The target was the glycohydrolase toxin TNT-related protein of Sporofaciens musculi, possibly just one domain: MKNDKGEIISGIRQLKKPEYGTGKNNRFGQPIVNWNYLSKYADDDGFDIRNIESNGKHTIEYILPYGSRIIRYGSEIGHFSSPKGTAYEELSLPYIPESMEYNEYKVIADNVRIVCVVDKGIVAPGFDSLGGAVQYLHPITIREAVKKGMLERI

The starting design was a helical minibinder of 86 residues: MSEETKKVAEKRLKEAKKLFEKHVEVMPKFMPEKFKEEYKKEVEIVFEEFEKKFKEAMENDDFDFDGLIEIFFENIEEVNDYFENQ

In silico complex, binder last:
């Protein structure tokens, strides 16, 4: 679906390359991804296991600072975000970025009444990309985090 | 399906389970004490139904892992909405 400017406003995600898909689509017309392009260095959440954080592990519990800006490529029923300014190519996603839902958020958890805690790490390689983005894994969906006053949709 | 595809599917199911466990840890903090136990029971039913459907999808080669996980969290958020309106 497109708005009056011809911009995509509801997403049928499109693959960057045909080989990143199985050749089939789901019931919503979205391509089913070919998982052969996952790096062996990715954990179950797509974090690079070679990364070392200050706790000696590849991820660390992190409190998102009040007023910081984060972005997400994907539906708001998802759990991942990255800092504003993250290059799309560092996210190791199989899709054309213009075909994805994209949102920016401001962290409004004030760390007095509401604390926005995530797992922080580095995106592993995938889909012929080297990864390397900072990635935040939220404990609830982005949509729920907005409802609970942790995030404000910009 | 190939052994490689099965391994990926198992990773995605593990991811969904970890996210569910985090959800069960976090969401009750927003609820009156009297509702926490019932809430946990209700979302566990949703997870069990999701896990069954996920495993059935693996057997049938109709693999839309992302879609099944999205539906799962939509169903979880319906339970959240119910308990928020009590």
């Amino acid at each position: 679906m497109k708005n009056d400017k011809g911009e995509i406003i509801s997403g049928i995600r499109q693959l960057k390359k045909p080989e990143y898909g199985t050749g089939k689509n789901n019931r919503f017309g979205q391509p089913i991804v070919n998982w052969n392009y996952l790096s062996k260095y990715a954990d179950d959440d797509g974090f690079d296991i070679r990364n070392i954080e200050s706790n000696g592990k590849h991820t660390i519990e992190y409190i998102l600072p009040y007023g910081s800006r984060i972005i997400r490529y994907g539906s708001e029923i998802g759990h991942f975000s990255s800092p504003k300014g993250t290059a799309y190519e560092e996210l190791s996603l199989p899709y054309i970025p213009e075909s994805m839902e994209y949102n920016e958020y401001k962290v409004i958890a004030d760390n007095v009444r509401i604390v926005c805690v995530v797992d922080k790490g580095i995106v592993a390689p995938g889909f012929d990309s080297l990864g390397g983005a900072v990635q935040y894994l939220h404990p609830i969906t982005i949509r729920e985090a907005v409802k609970k006053g942790m995030l404000e949709r910009i | 399906m190939s052994e490689e595809t099965k391994k990926v599917a198992e990773k995605r199911l593990k991811e969904a389970k970890k996210l569910f466990e985090k959800h069960v840890e976090v969401m009750p903090k927003f609820m009156p004490e009297k509702f926490k136990e019932e809430y946990k029971k209700e979302v566990e039913i949703v997870f069990e139904e999701f896990e069954k459907k996920f495993k059935e999808a693996m057997e049938n080669d109709d693999f839309d892992f992302d879609g099944l996980i999205e539906i799962f969290f939509e169903n979880i958020e319906e339970v959240n909405d119910y308990f928020e309106n009590q």

The binder's first helix ran from the target's Trp35 and acidic Asp44 and Asp45, past His79, to Pro139 and Ile140. Its third helix met the target's Ile77 and a charged helix bearing Arg143, Glu144, Lys147 and Lys148. All structures here were modeled, so read every binding effect as a prediction. Each variant changed the incumbent, the best binder so far.

Taken as a whole, the variant with lysine 22 to glutamate, aspartate 64 to glutamate and aspartate 66 to threonine was predicted to bind far less tightly than the incumbent. No reliable complex emerged. Lys22 had paired with the target's Asp119, which glutamate would probably repel.

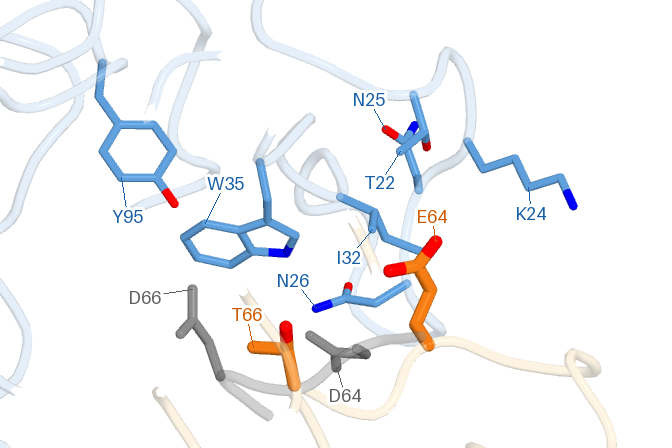
Aspartate 64 to glutamate and aspartate 66 to threonine, overlaid on the earlier pose near target Asn26 and Trp35, with old side chains gray, new ones orange and target residues blue. The close-ups each come from a single predicted structure, whose polar contacts are dashed; only those that persist from model to model count as bonds in the text.

The mutant with lysine 11 to tyrosine, histidine 23 to tyrosine and phenylalanine 73 to isoleucine was expected to bind much less avidly. Its placement was uncertain. Phe73 had rested on the target's Ile77, His79 and Thr141, a span that isoleucine may not cover.

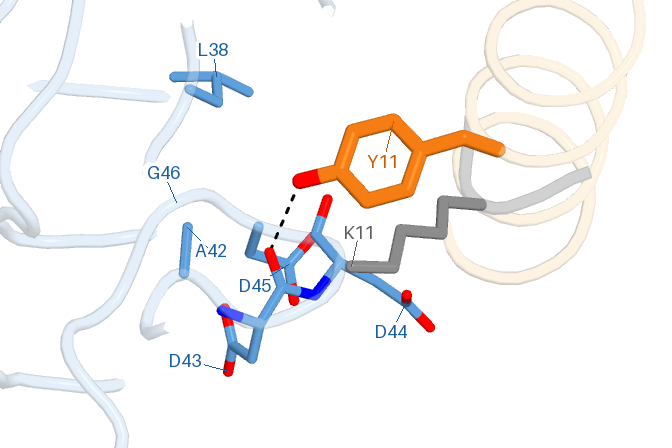
Lysine 11 to tyrosine, near target Asp44 and Asp45.

The complex bearing valine 8 to leucine, glutamate 15 to leucine, leucine 19 to serine and glutamate 74 to tyrosine was predicted to be looser. Leu15 removed a like charge beside the target's Asp45, but the small Ser19 no longer reached its Leu137. Salt bridges from binder positions 74 and 22 to target Arg143 and Asp119 also disappeared.

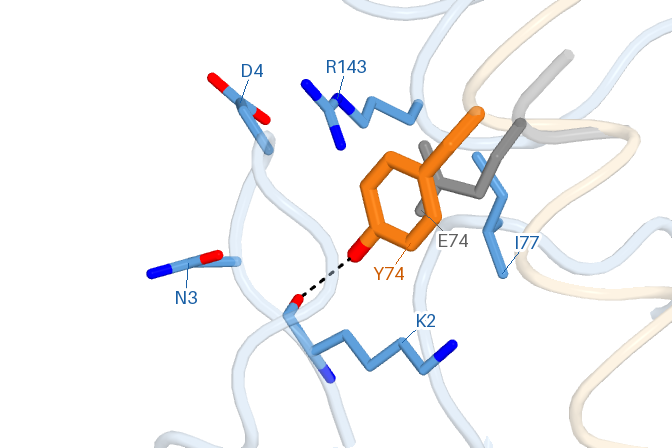
Glutamate 74 to tyrosine, near target Ile77 and Arg143.

Consider methionine 27 to valine, glutamate 70 to phenylalanine and glutamate 78 to lysine, which together improved predicted binding. Position 70 traded a hydrogen bond to the target's Ser75 for an aromatic ring against its Phe28 and Ile77, and binder Ile71 also reached Phe28. Covering that greasy patch plausibly helped, though no change was isolated. Val27 made less contact than methionine had, and Lys78 made none that lasted. This became the incumbent.

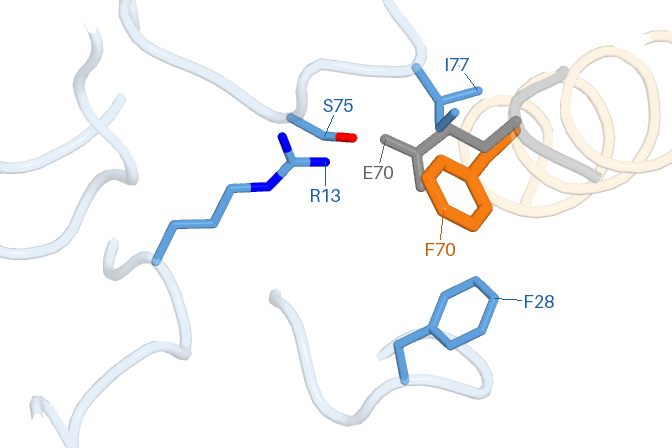
Glutamate 70 to phenylalanine, near target Phe28, Ser75 and Ile77.

Next came glutamate 15 to tyrosine, aspartate 62 to leucine, leucine 68 to aspartate and phenylalanine 70 to valine. Predicted verdict: a large loss. The binder found no dependable position, perhaps partly because valine was too short to replace the ring on the target's Phe28 and Ile77.

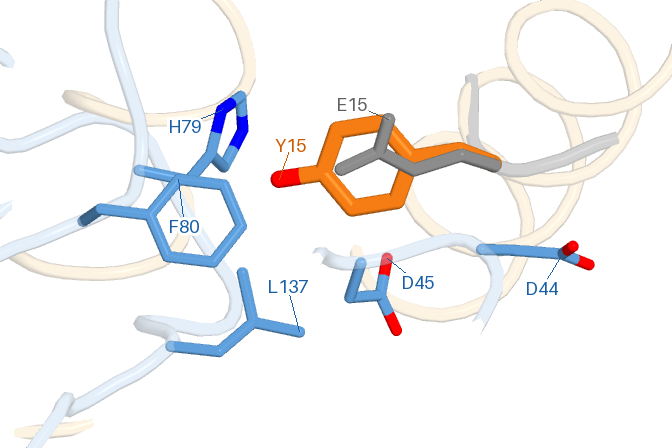
Glutamate 15 to tyrosine, overlaid on the earlier pose near target Asp44 and Asp45.

As a whole, the variant with arginine 12 to histidine, glutamate 15 to asparagine, phenylalanine 63 to glutamine and glutamate 74 to leucine was predicted to bind more tightly. Glu15 had put a negative charge beside the target's Asp45, whereas neutral Asn15 hydrogen-bonded to that residue and to the Asp44 backbone, a plausible source of the gain. His12 settled against the target's Trp35, while Gln63 and Leu74 only grazed the surface. Elsewhere, binder His23 gained a hydrogen bond to the target's Thr141 backbone. All four changes passed into the new incumbent.

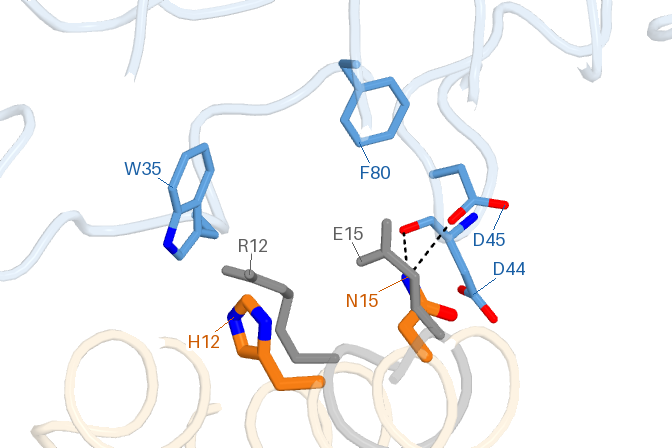
Glutamate 15 to asparagine and arginine 12 to histidine, near target Trp35, Asp44 and Asp45.

The mutant with lysine 11 to arginine, lysine 22 to leucine and asparagine 80 to proline was expected to bind far less avidly. It could not be placed with confidence. Leucine could not keep the salt bridge to the target's Asp119, and proline, replacing a hydrogen-bond partner of its Glu144, may have distorted the binder's helix.

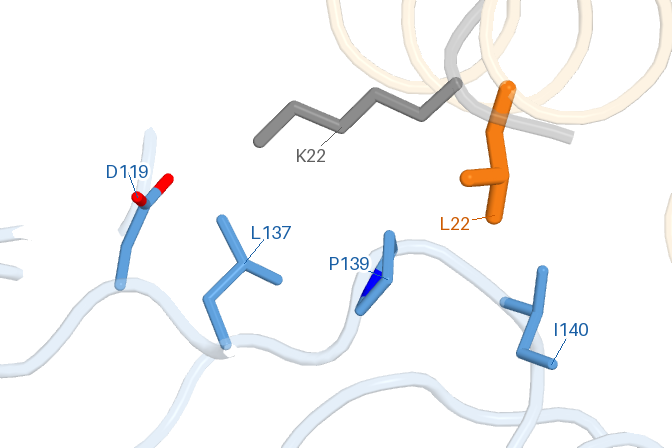
Lysine 22 to leucine, overlaid on the earlier pose near target Asp119 and Pro139.

The complex bearing leucine 19 to asparagine, phenylalanine 30 to glutamine, aspartate 64 to asparagine and aspartate 81 to glutamine was predicted to be much looser. Its geometry was unresolved. The changes stripped two hydrophobic side chains from the interface and neutralized the partners of the target's Arg27 and Lys147, any of which could have mattered.

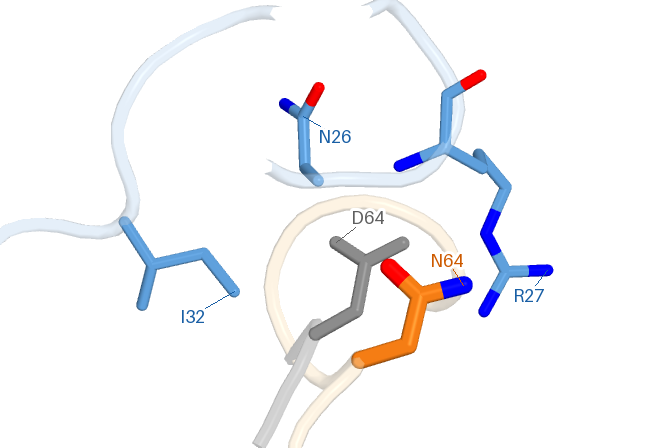
Aspartate 64 to asparagine, overlaid on the earlier pose near target Asn26 and Arg27.

Consider asparagine 15 to glutamine, phenylalanine 70 to methionine, leucine 74 to methionine and glutamate 77 to valine, which worsened predicted binding. The longer Gln15 kept the bond to the target's Asp45 but lost Asp44. Met70 touched only target Phe28, though Met74 reached Ile77. Val77 gave up salt bridges to the target's Arg143 and Lys147, probably a costly exchange.

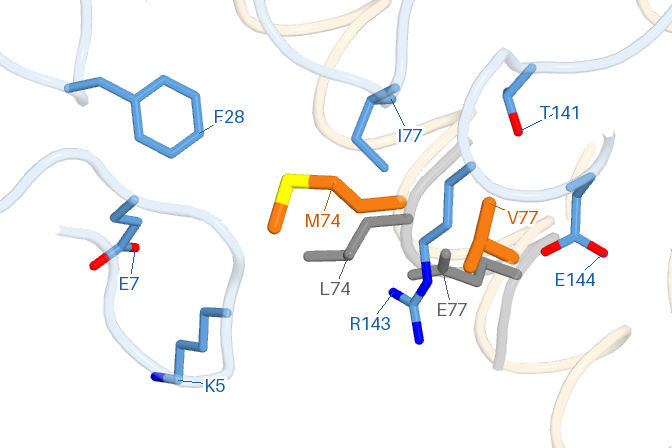
Glutamate 77 to valine and leucine 74 to methionine, near target Ile77, Arg143 and Glu144.

Then came aspartate 66 to tyrosine, isoleucine 71 to aspartate and isoleucine 76 to leucine. Predicted verdict: a heavy loss. No convincing arrangement appeared. Ile71 had lain against the target's Arg27 and Phe28, and a charge probably suited that aromatic neighbor poorly.

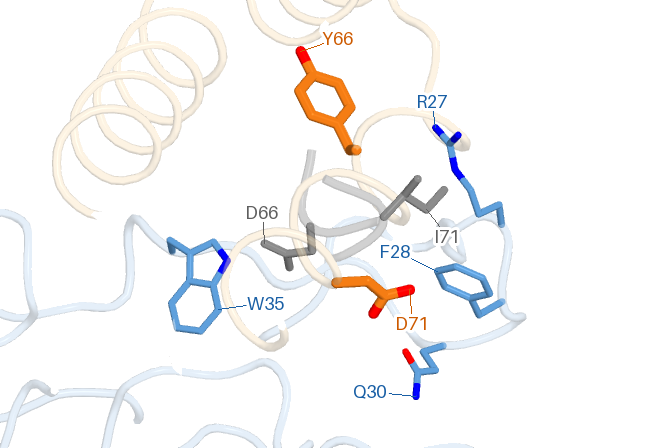
Isoleucine 71 to aspartate and aspartate 66 to tyrosine, overlaid on the earlier pose near target Arg27, Phe28 and Trp35.

Taken together, valine 8 to alanine, lysine 18 to glutamate and isoleucine 71 to leucine were predicted to bind about as tightly as the incumbent, which stayed. Leu71 still covered the target's Phe28. Ala8 lost only glancing contacts, and Glu18 abandoned a salt bridge to the target's Asp45, suggesting that this pair was dispensable.

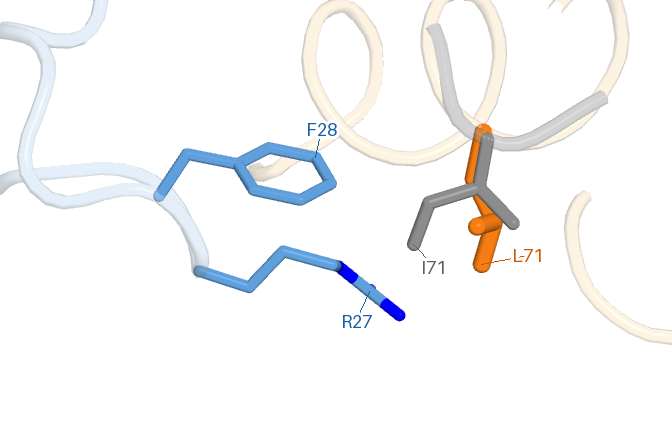
Isoleucine 71 to leucine, near target Arg27 and Phe28.

The mutant with valine 8 to alanine, aspartate 64 to isoleucine, glutamate 77 to serine and asparagine 80 to histidine was expected to bind much less avidly. Its binding mode was unclear. Ala8 had just been tolerated, so suspicion fell on the others, which replaced partners of the target's Arg27, Arg143, Glu144 and Lys147.

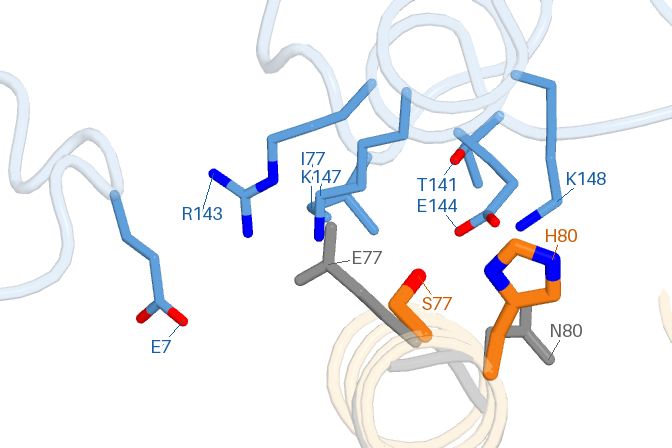
Glutamate 77 to serine and asparagine 80 to histidine, overlaid on the earlier pose near target Arg143, Glu144 and Lys147.

The complex bearing lysine 14 to aspartate, phenylalanine 30 to methionine and asparagine 80 to alanine was predicted to be far looser. Position 14 went from a salt bridge with the target's Asp44 to a like charge beside it. Met30 kept target Lys148 and Met150 but missed Ile114, and Ala80 lost the hydrogen bond to target Glu144. These losses may have compounded.

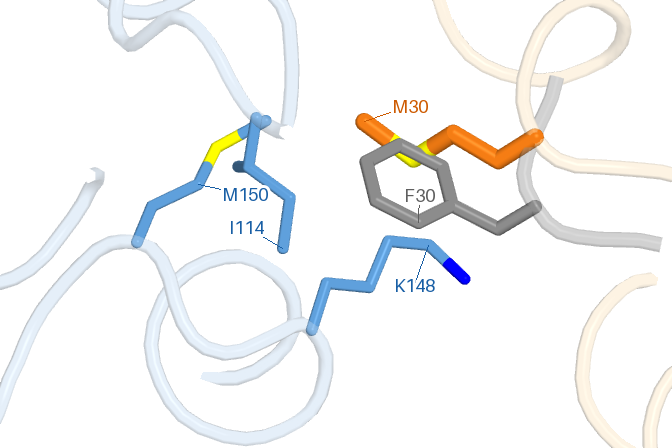
Phenylalanine 30 to methionine, near target Ile114, Lys148 and Met150.

Consider valine 8 to isoleucine, aspartate 62 to glutamate, leucine 74 to tyrosine and glutamate 84 to glutamine, which sharply worsened predicted binding. No trustworthy model resulted. Only Glu84 had made a firm contact, a salt bridge to the target's Lys148, so the contacts hardly explained so large a drop.

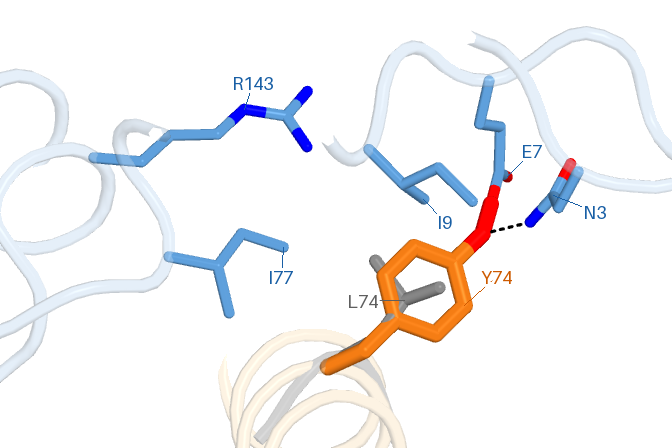
Leucine 74 to tyrosine, near target Glu7, Ile77 and Arg143.

Next came lysine 22 to arginine, leucine 68 to methionine and phenylalanine 73 to tyrosine. Predicted verdict: a loss. Arg22 and Tyr73 preserved the old contacts, but Met68 drew away from the target's Arg27. Binder His23 also lost its hydrogen bonds to target His79 and Thr141, so the cost may have been indirect.

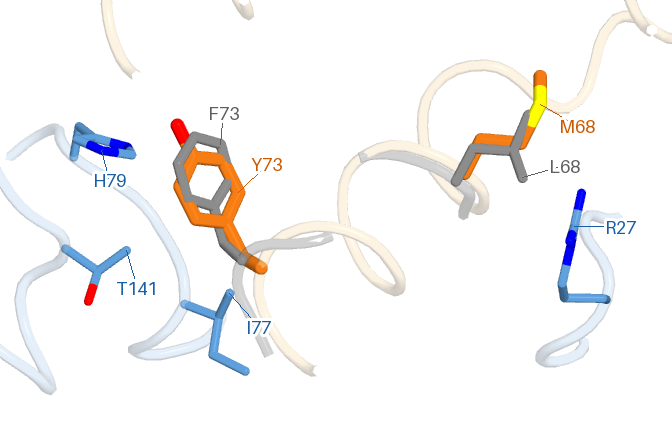
Phenylalanine 73 to tyrosine and leucine 68 to methionine, near target Arg27, Ile77, His79 and Thr141.

As a whole, the variant with histidine 12 to arginine, asparagine 15 to serine and leucine 19 to arginine was predicted to bind about as tightly as the incumbent, and did not replace it. Arg12 stayed on the target's Trp35, and Ser15 kept the hydrogen bond to its Asp45. Arg19 bonded to target His79 and reached Leu137, perhaps offsetting losses that included binder Lys22's salt bridge.

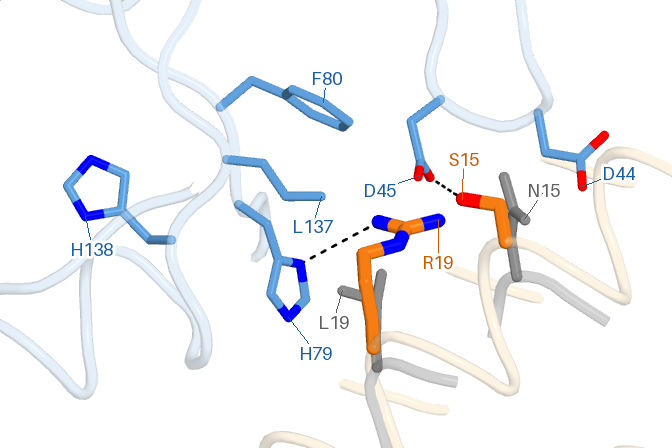
Leucine 19 to arginine and asparagine 15 to serine, near target Asp44, Asp45, His79 and Leu137.

The best design, predicted to bind far better than the start, carried His12, Asn15, Val27, Gln63, Phe70, Leu74 and Lys78: MSEETKKVAEKHLKNAKKLFEKHVEVVPKFMPEKFKEEYKKEVEIVFEEFEKKFKEAMENDDQDFDGLIFIFFLNIEKVNDYFENQ

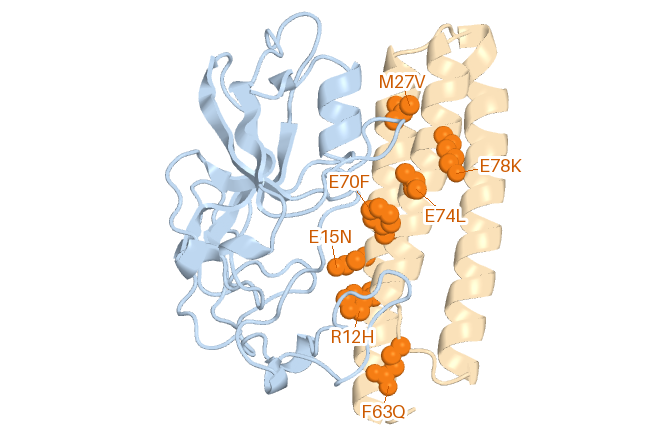
The final complex, with the target pale blue, the binder pale orange and side chains that differ from the start as orange spheres.

What did this target want? Because changes came in groups, each preference remained an inference. The predictions favored phenylalanine at binder position 70 and a branched hydrophobe at 71 over the target's Phe28, with phenylalanines at 30 and 73. Facing the target's Asp44 and Asp45, they favored a short, neutral hydrogen-bond donor at 15 and lysine at 14.

They also favored keeping binder Lys22 near target Asp119, His23 by His79 and Thr141, and Asn80 by Glu144, with acids at 64, 77, 81 and 84 facing the target's arginines and lysines. Binder positions 8, 12 and 18 looked more forgiving. The models argued against acids at 14, 15 or 22, charge on the hydrophobic patch, smaller replacements for the interface rings, and proline within the third helix.